User: What is the target, and where does the nanobody sit on it?

Target: MSVSEIFEIPKFYYFESGNDFSGSKGDFAYKIANGEKLKCMTWHGRLCSMKAEIEHEAEFDRTQEGFDQLIKWLEEMYKS

Starting nanobody: QVQLQESGGGLVQAGGSLRLSCAASGSSGRIISTDWDRQAPGKQRELVATIFSGGNIVYADSVKGRFTISRDNAKNTVYLQMNSLKPEDTAVYYCNAFVRITAGYPEEYWGQGTQVTVSS

Here is the predicted structure of the unmutated complex.
Amino acid sequence: MSVSEIFEIPKFYYFESGNDFSGSKGDFAYKIANGEKLKCMTWHGRLCSMKAEIEHEAEFDRTQEGFDQLIKWLEEMYKS
Amino acid sequence: QVQLQESGGGLVQAGGSLRLSCAASGSSGRIISTDWDRQAPGKQRELVATIFSGGNIVYADSVKGRFTISRDNAKNTVYLQMNSLKPEDTAVYYCNAFVRITAGYPEEYWGQGTQVTVSS
């Protein structure tokens, strides 16, 4: 299955290999950080994650299943 | 239904360049994204670069500034220009695409792979 119908986000093994990803759609911004767990943060505006007022964040298992849950959660944050 | 064929691999000295091609044929549908992946013996497969139908491009940190992914829609072909090659770039390179045919969800298609060997 493709990663997302809304966002242009790379496949799970991009993160499994130690890469992080930041993206946006319109004014909605997000970052997916790899680590022991995957962490996703969302906000609105043009600031990077370090300076932005983070609106929502969550952690997910560092597995394909956890990544799929992260994507669903991210899509819900965008739609809310 | 969709066939992906990689070409352009080979042996090259460190510092050299190669250009890989991934030609798509068959029922093309709507391509959502095309990836270049690589796998060296004994290592995990890794994503090298992705080009999305919307034009967004992602590179792994290990290849940023050295590799360029591009697309020629007239030829249904995606390219990977690999410059400043290092021995650690030695791997089998795979083309991979998500394609939405007619109706339904996108399906994933893989090429057979092309060997890239970078000698010191």
């Amino acid at each position: 299955m493709s990663v997302s119908e809304i966002f242009e986000i790379p496949k799970f093994y991009y993160f499994e290999s130690g890469n992080d990803f930041s993206g946006s759609k319109g004014d909605f911004a997000y970052k997916i950080a790899n680590g022991e767990k995957l962490k996703c943060m969302t906000w609105h505006g043009r600031l990077c994650s370090m300076k932005a007022e983070i609106e929502h964040e969550a952690e997910f298992d560092r597995t394909q299943e956890g990544f799929d849950q992260l994507i669903k959660w991210l899509e819900e944050m965008y739609k809310s | 239904q969709v066939q992906l064929q990689e070409s352009g691999g080979g042996l090259v000295q460190a510092g050299g360049s190669l250009r890989l091609s991934c030609a798509a044929s068959g029922s093309s549908g709507r391509i959502i994204s095309t990836d270049w992946d690589r796998q060296a013996p004994g290592k995990q497969r890794e994503l090298v670069a992705t080009i999305f139908s919307g034009g967004n491009i992602v590179y792994a940190d290990s290849v940023k500034g050295r590799f360029t992914i591009s697309r020629d829609n007239a030829k249904n072909t995606v390219y990977l220009q690999m410059n400043s090659l290092k021995p650690e770039d030695t791997a089998v390179y795979y083309c991979n695409a998500f394609v939405r045919i007619t109706a339904g969800y996108p399906e994933e298609y893989w090429g057979q792979g092309t060997q890239v060997t970078v000698s010191s």

Advisor: The target is a bacterial Activator of Hsp90 ATPase homolog 1-like protein, possibly a single domain of it. The site runs from an N-terminal loop, carrying M1, E5, E8, I9, P10 and K11, through a helix with Y13 and Y14, to N19 and F21. Numbering is sequential along each chain, not an antibody scheme. All structures and binding effects here are computed, not measured.

User: The nanobody's F52, in CDR2, rests against the target's E8 and I9. Should I worry that F52W might wreck binding?

Advisor: Yes, binding is predicted to worsen. The candidate has no reliable pose, so its contacts can't be read. The larger ring may be hard to accommodate in the loop as it stands. The starting design remains the baseline.

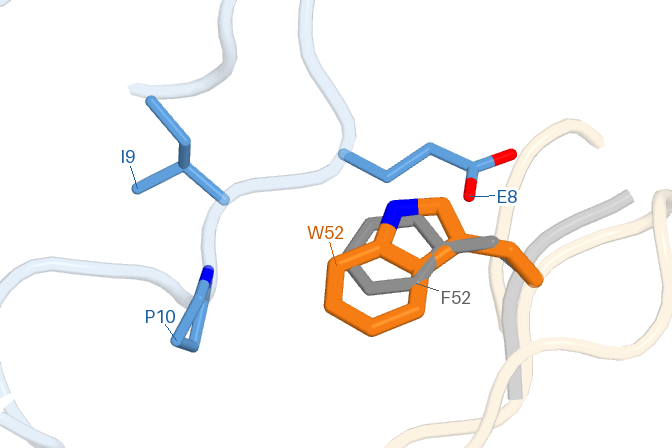
F52W near the target's E8, I9 and P10, with the old side chain gray, the new one orange and target residues blue. Each close-up shows one of several predicted models, with close polar atoms joined by dashes; some don't hold up in repeat predictions, and the text doesn't count them.

User: G54, also in CDR2, hydrogen-bonds to the target's E8 through its backbone. Does G54S favour or disfavour binding?

Advisor: It strongly favours predicted binding. S54 hydrogen-bonds to E8, and the nanobody's N56 goes from resting against E8 to hydrogen-bonding with it too. A small hydroxyl suits a carboxylate, and serine may also steady the loop. G54S joins the baseline.

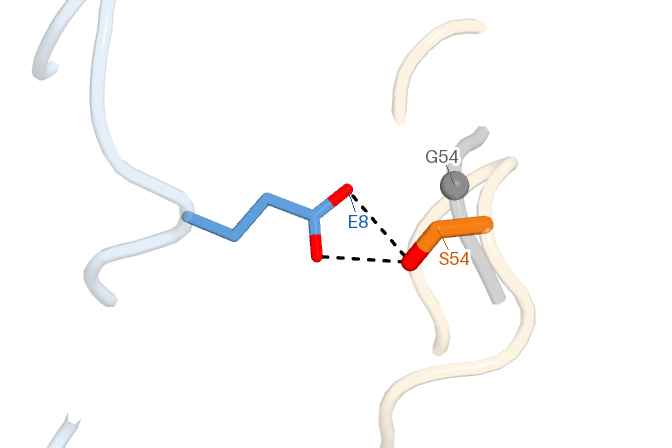
G54S with the target's E8.

User: Y105 in CDR3 has no lasting contact with the target. Is binding preserved with Y105F?

Advisor: Yes, essentially preserved in the predictions. Phenylalanine, which lacks the hydroxyl, lies against the target's M1, but touching a probably mobile chain end seems to add little. The baseline stands.

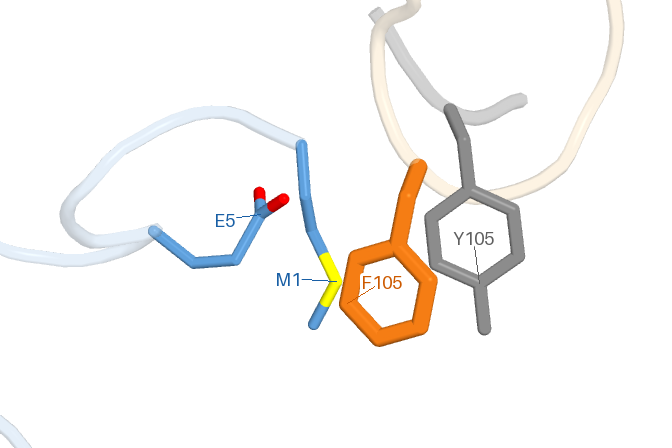
Y105F with the target's M1 and E5.

User: How does Y105H, at that same position, fare against the baseline?

Advisor: It is expected to fare about equally. Histidine also reaches the target's M1, suggesting that the kind of ring matters little here. Y105 stays.

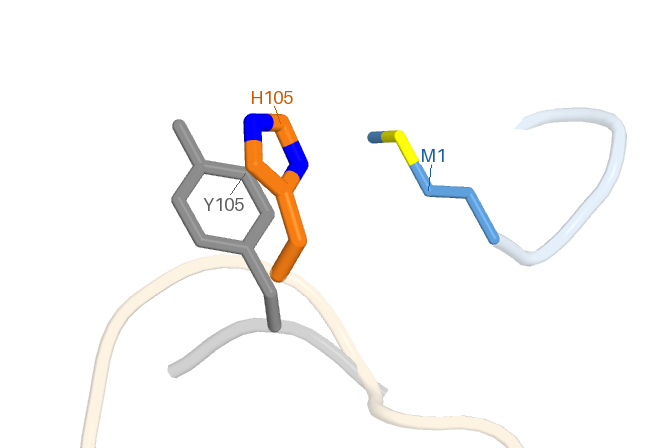
Y105H with the target's M1.

User: Rank the combination Y59E, R100L and Y105D against the baseline. Y59 in CDR2 makes a backbone hydrogen bond to the target's Y14, R100 in CDR3 forms a salt bridge with its E5, and Y105 has no regular partner.

Advisor: The baseline is predicted to bind more strongly, and is kept. E59 only grazes Y14, L100 meets E5 without a charge to pair with it, and D105 finds no partner. The nanobody's L47 and F98 gain contact with the target's K11 and V3 respectively, but its D37 loses Y13 and its D61 loses N19. Lost polar bonds and added negative charge near an acidic loop could both hurt, though no single mutation can be blamed.

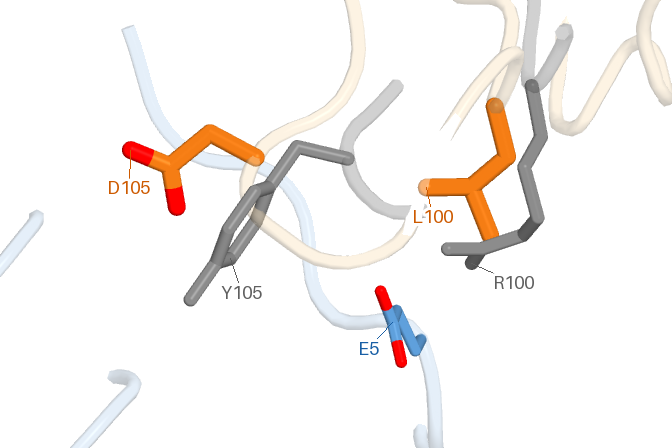
R100L and Y105D with the target's E5, the old binder laid onto the new pose.

User: V58 in CDR2 nestles against the target's Y14 and F21. Is V58W a danger to binding?

Advisor: Yes, predicted binding is far worse, and no dependable pose emerges. Valine probably fits snugly against those aromatic rings, leaving no room for tryptophan. V58 stays.

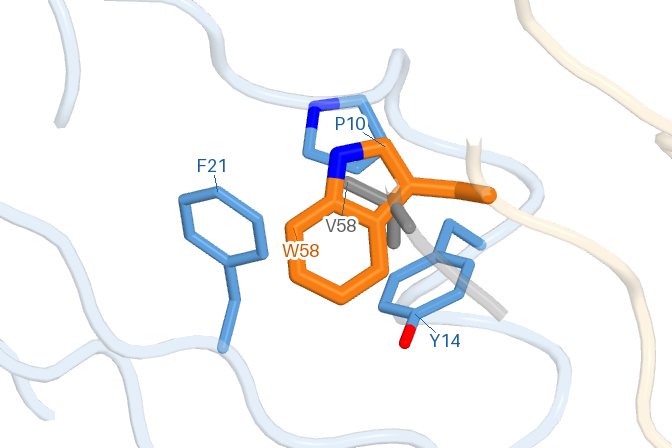
V58W with the target's P10, Y14 and F21.

User: Comment on F52W now that the baseline carries S54. F52 still lies against the target's E8 and I9.

Advisor: Here it favours predicted binding, and is carried forward. W52 keeps both contacts and extends to the target's P10, whose ring suits a broad aromatic face. Only G54S separates this from the earlier attempt, so serine may hold CDR2 in a position where the larger ring fits.

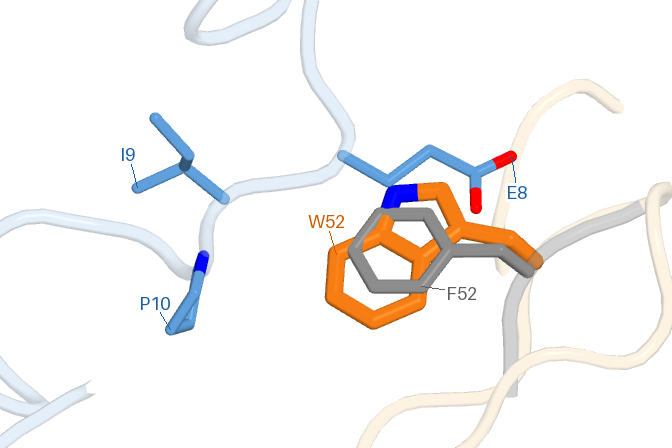
F52W, in the design carrying S54, with the target's E8, I9 and P10.

User: R30 in CDR1 makes no sustained target contact. Does binding survive R30S?

Advisor: Yes, modelled binding is about the same. Serine doesn't engage the target either, so this charge seems dispensable. The baseline is unchanged.

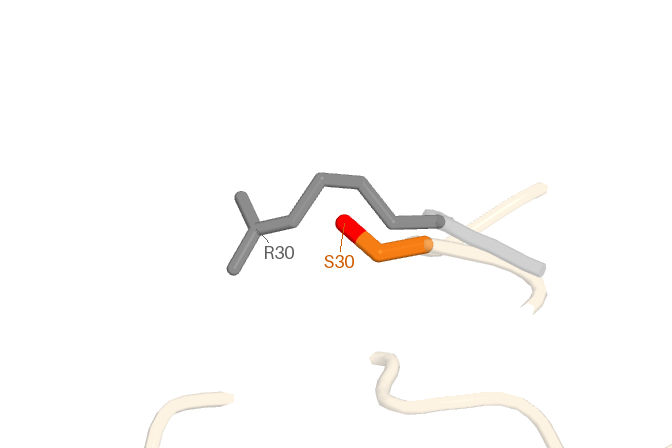
R30S, with no target residue close enough to draw.

User: Y59 bonds to the target's Y14 through the backbone. How does Y59K alone fare?

Advisor: It is predicted to fare worse and is dropped. The backbone hydrogen bond persists, so the contacts don't explain the loss. Tyrosine may help support the nanobody's own structure, which would also fit the earlier candidate containing Y59E.

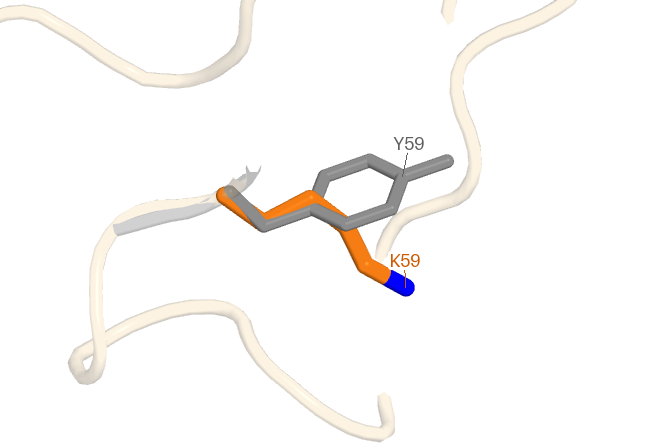
Y59K, with no target residue near enough to show.

User: V99 in CDR3 has no consistent target contact. Which binds more strongly, V99I or the baseline?

Advisor: Neither; they look equivalent in the predictions. Isoleucine's extra carbon finds nothing on the target, and V99 is retained.

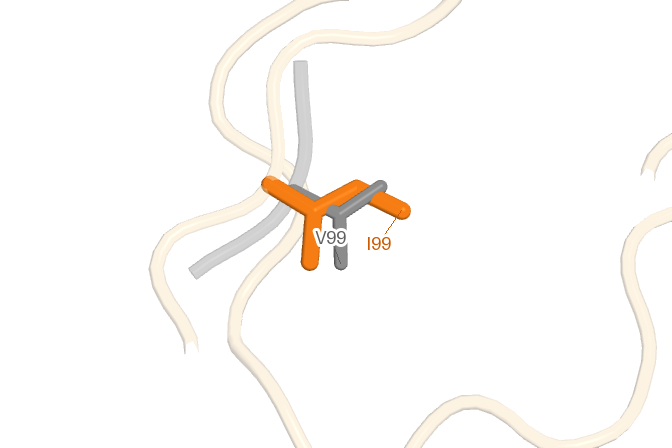
V99I, with no target residue within drawing range.

User: N96 in CDR3 hydrogen-bonds to the target's K11. Should N96Y worry me?

Advisor: Yes, binding is expected to fall sharply. Tyrosine presses against K11 without the hydrogen bond. The nanobody's F98 shifts from the target's M1 and S2 to V3, while its E108 picks up M1. The ring probably crowds a lysine that needs polar partners, so N96 stays.

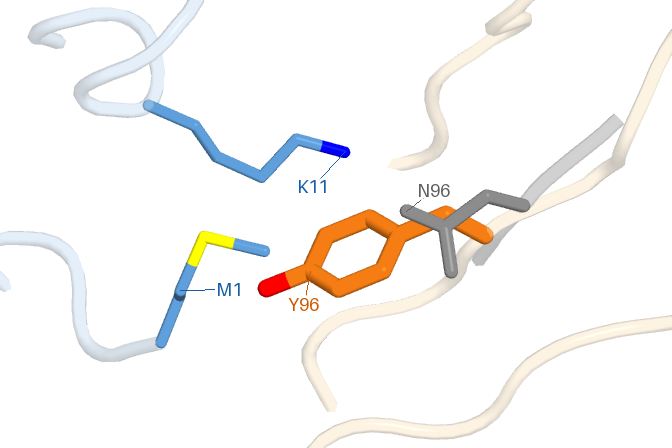
N96Y with the target's M1 and K11.

User: In CDR3, F98 leans on the target's M1 and S2, Y105 skims M1 and E5, and E107 has no stable contact. Do F98T, Y105T and E107R together favour or disfavour binding?

Advisor: They favour predicted binding, and all three enter the baseline. T98 keeps M1 and hydrogen-bonds to the target's K11, T105 has no lasting contact, and R107 just brushes M1. The nanobody's P106 now meets V3 and its E108 meets M1, although its D37 loses a salt bridge with K11. A hydroxyl for the lysine and more positive charge near the acidic loop are plausible benefits, but the mutations' shares can't be separated.

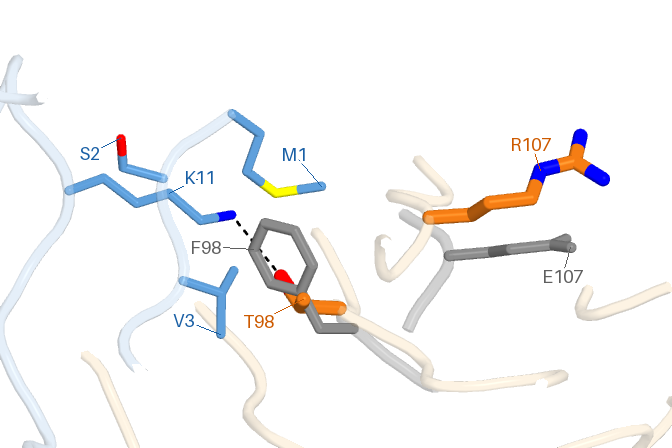
F98T and E107R with the target's M1, S2, V3 and K11.

User: R100 pairs with the target's E5, P106 sits against its V3, and R107 lightly touches its M1. Is binding preserved with R100I, P106L and R107K?

Advisor: No, the predictions show it greatly reduced, so the baseline holds. I100 and K107 have no steady contacts, and L106 lies against M1 and S2 instead of V3. Losing the salt bridge is a likely contributor, as with the candidate containing R100L, but removing proline could also loosen CDR3.

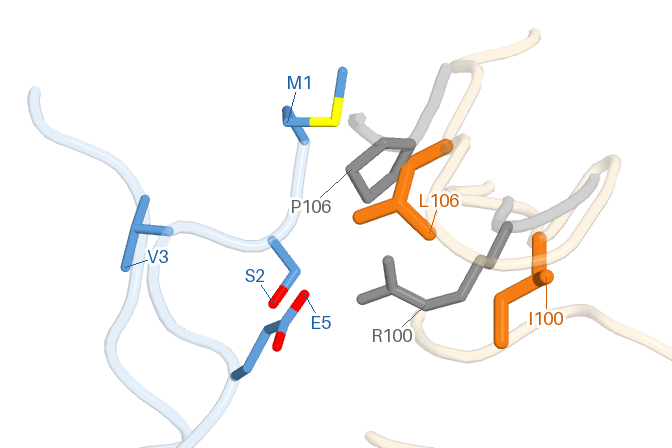
P106L and R100I with the target's M1, S2, V3 and E5.

User: S28 and T34 in CDR1 and A103 in CDR3 all lack regular target contacts. How do S28A, T34I and A103S fare together?

Advisor: About equally with the baseline, by prediction. None of the new residues engages the target, and an added contact between the nanobody's P106 and the target's M1 brings no evident benefit. They aren't adopted.

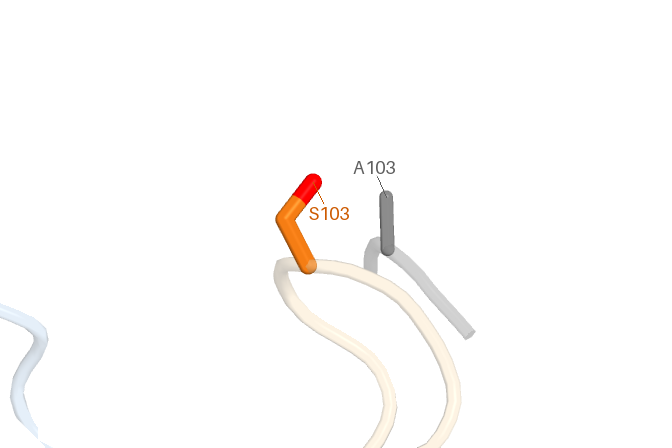
A103S, with no target residue close enough to appear.

User: S54 hydrogen-bonds to the target's E8. Rank S54H against the baseline.

Advisor: The baseline is predicted to bind far more strongly, and the candidate has no trustworthy pose. Histidine can donate a hydrogen bond, but is probably too bulky where glycine fits and serine does better. S54 stays.

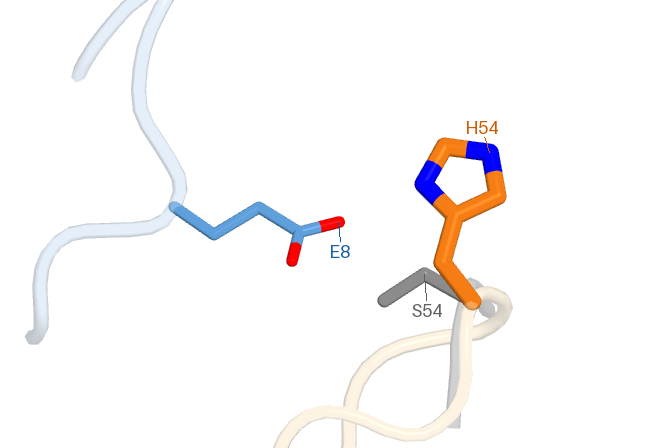
S54H with the target's E8.

User: Could T34I on its own damage binding? T34 has no steady hold on the target.

Advisor: No, it seems to leave predicted binding alone. Isoleucine likewise makes no lasting contact, which probably explains the tolerance. T34 is kept.

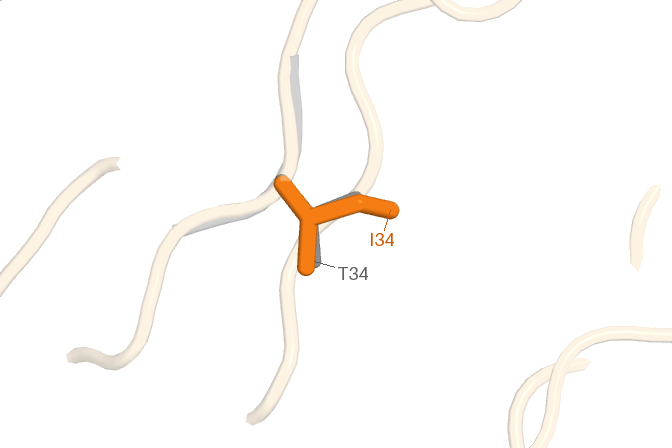
T34I, with no target residue near enough to draw.

User: Which design comes out best overall?

Advisor: The one carrying F52W, G54S, F98T, Y105T and E107R. It has a confidently modelled interface and is predicted to bind far better than the start.

Its sequence is: QVQLQESGGGLVQAGGSLRLSCAASGSSGRIISTDWDRQAPGKQRELVATIWSSGNIVYADSVKGRFTISRDNAKNTVYLQMNSLKPEDTAVYYCNATVRITAGTPREYWGQGTQVTVSS

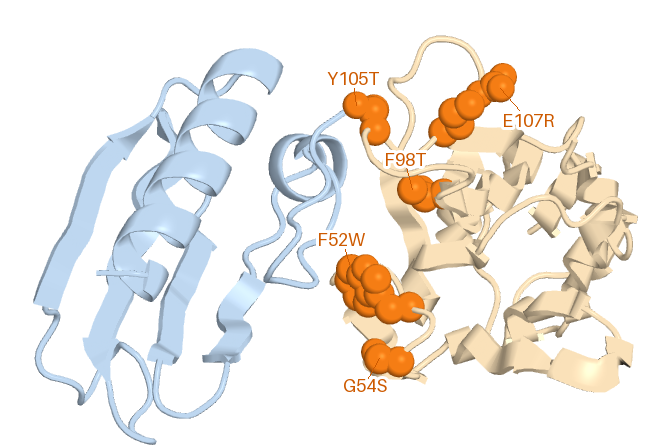
The final complex, with the target pale blue, the binder pale orange and side chains that differ from the start as orange spheres.

User: What does this target want from a binder?

Advisor: The predictions favour polar partners for its charged loop residues. The target's E8 takes hydrogen bonds from the nanobody's S54 and N56, and its E5 pairs with R100. Its K11 forms salt bridges with D35 and E108 and hydrogen bonds with N96 and T98.

For the nonpolar surfaces, they favour careful sizing: compact V58 against the target's P10, Y14 and F21, and broad W52 over its I9 and P10, provided S54 is present. The nanobody's framework contributes too, with D37, R45 and L47 meeting the target's Y13, and D61 making a backbone bond to its N19.

They disfavour bulky rings at nanobody positions 54, 58 and 96, lysine in place of Y59 and, less certainly, losing the charge at 100. Mutating residues that miss the target, or merely adding contact with its M1, is expected to gain little.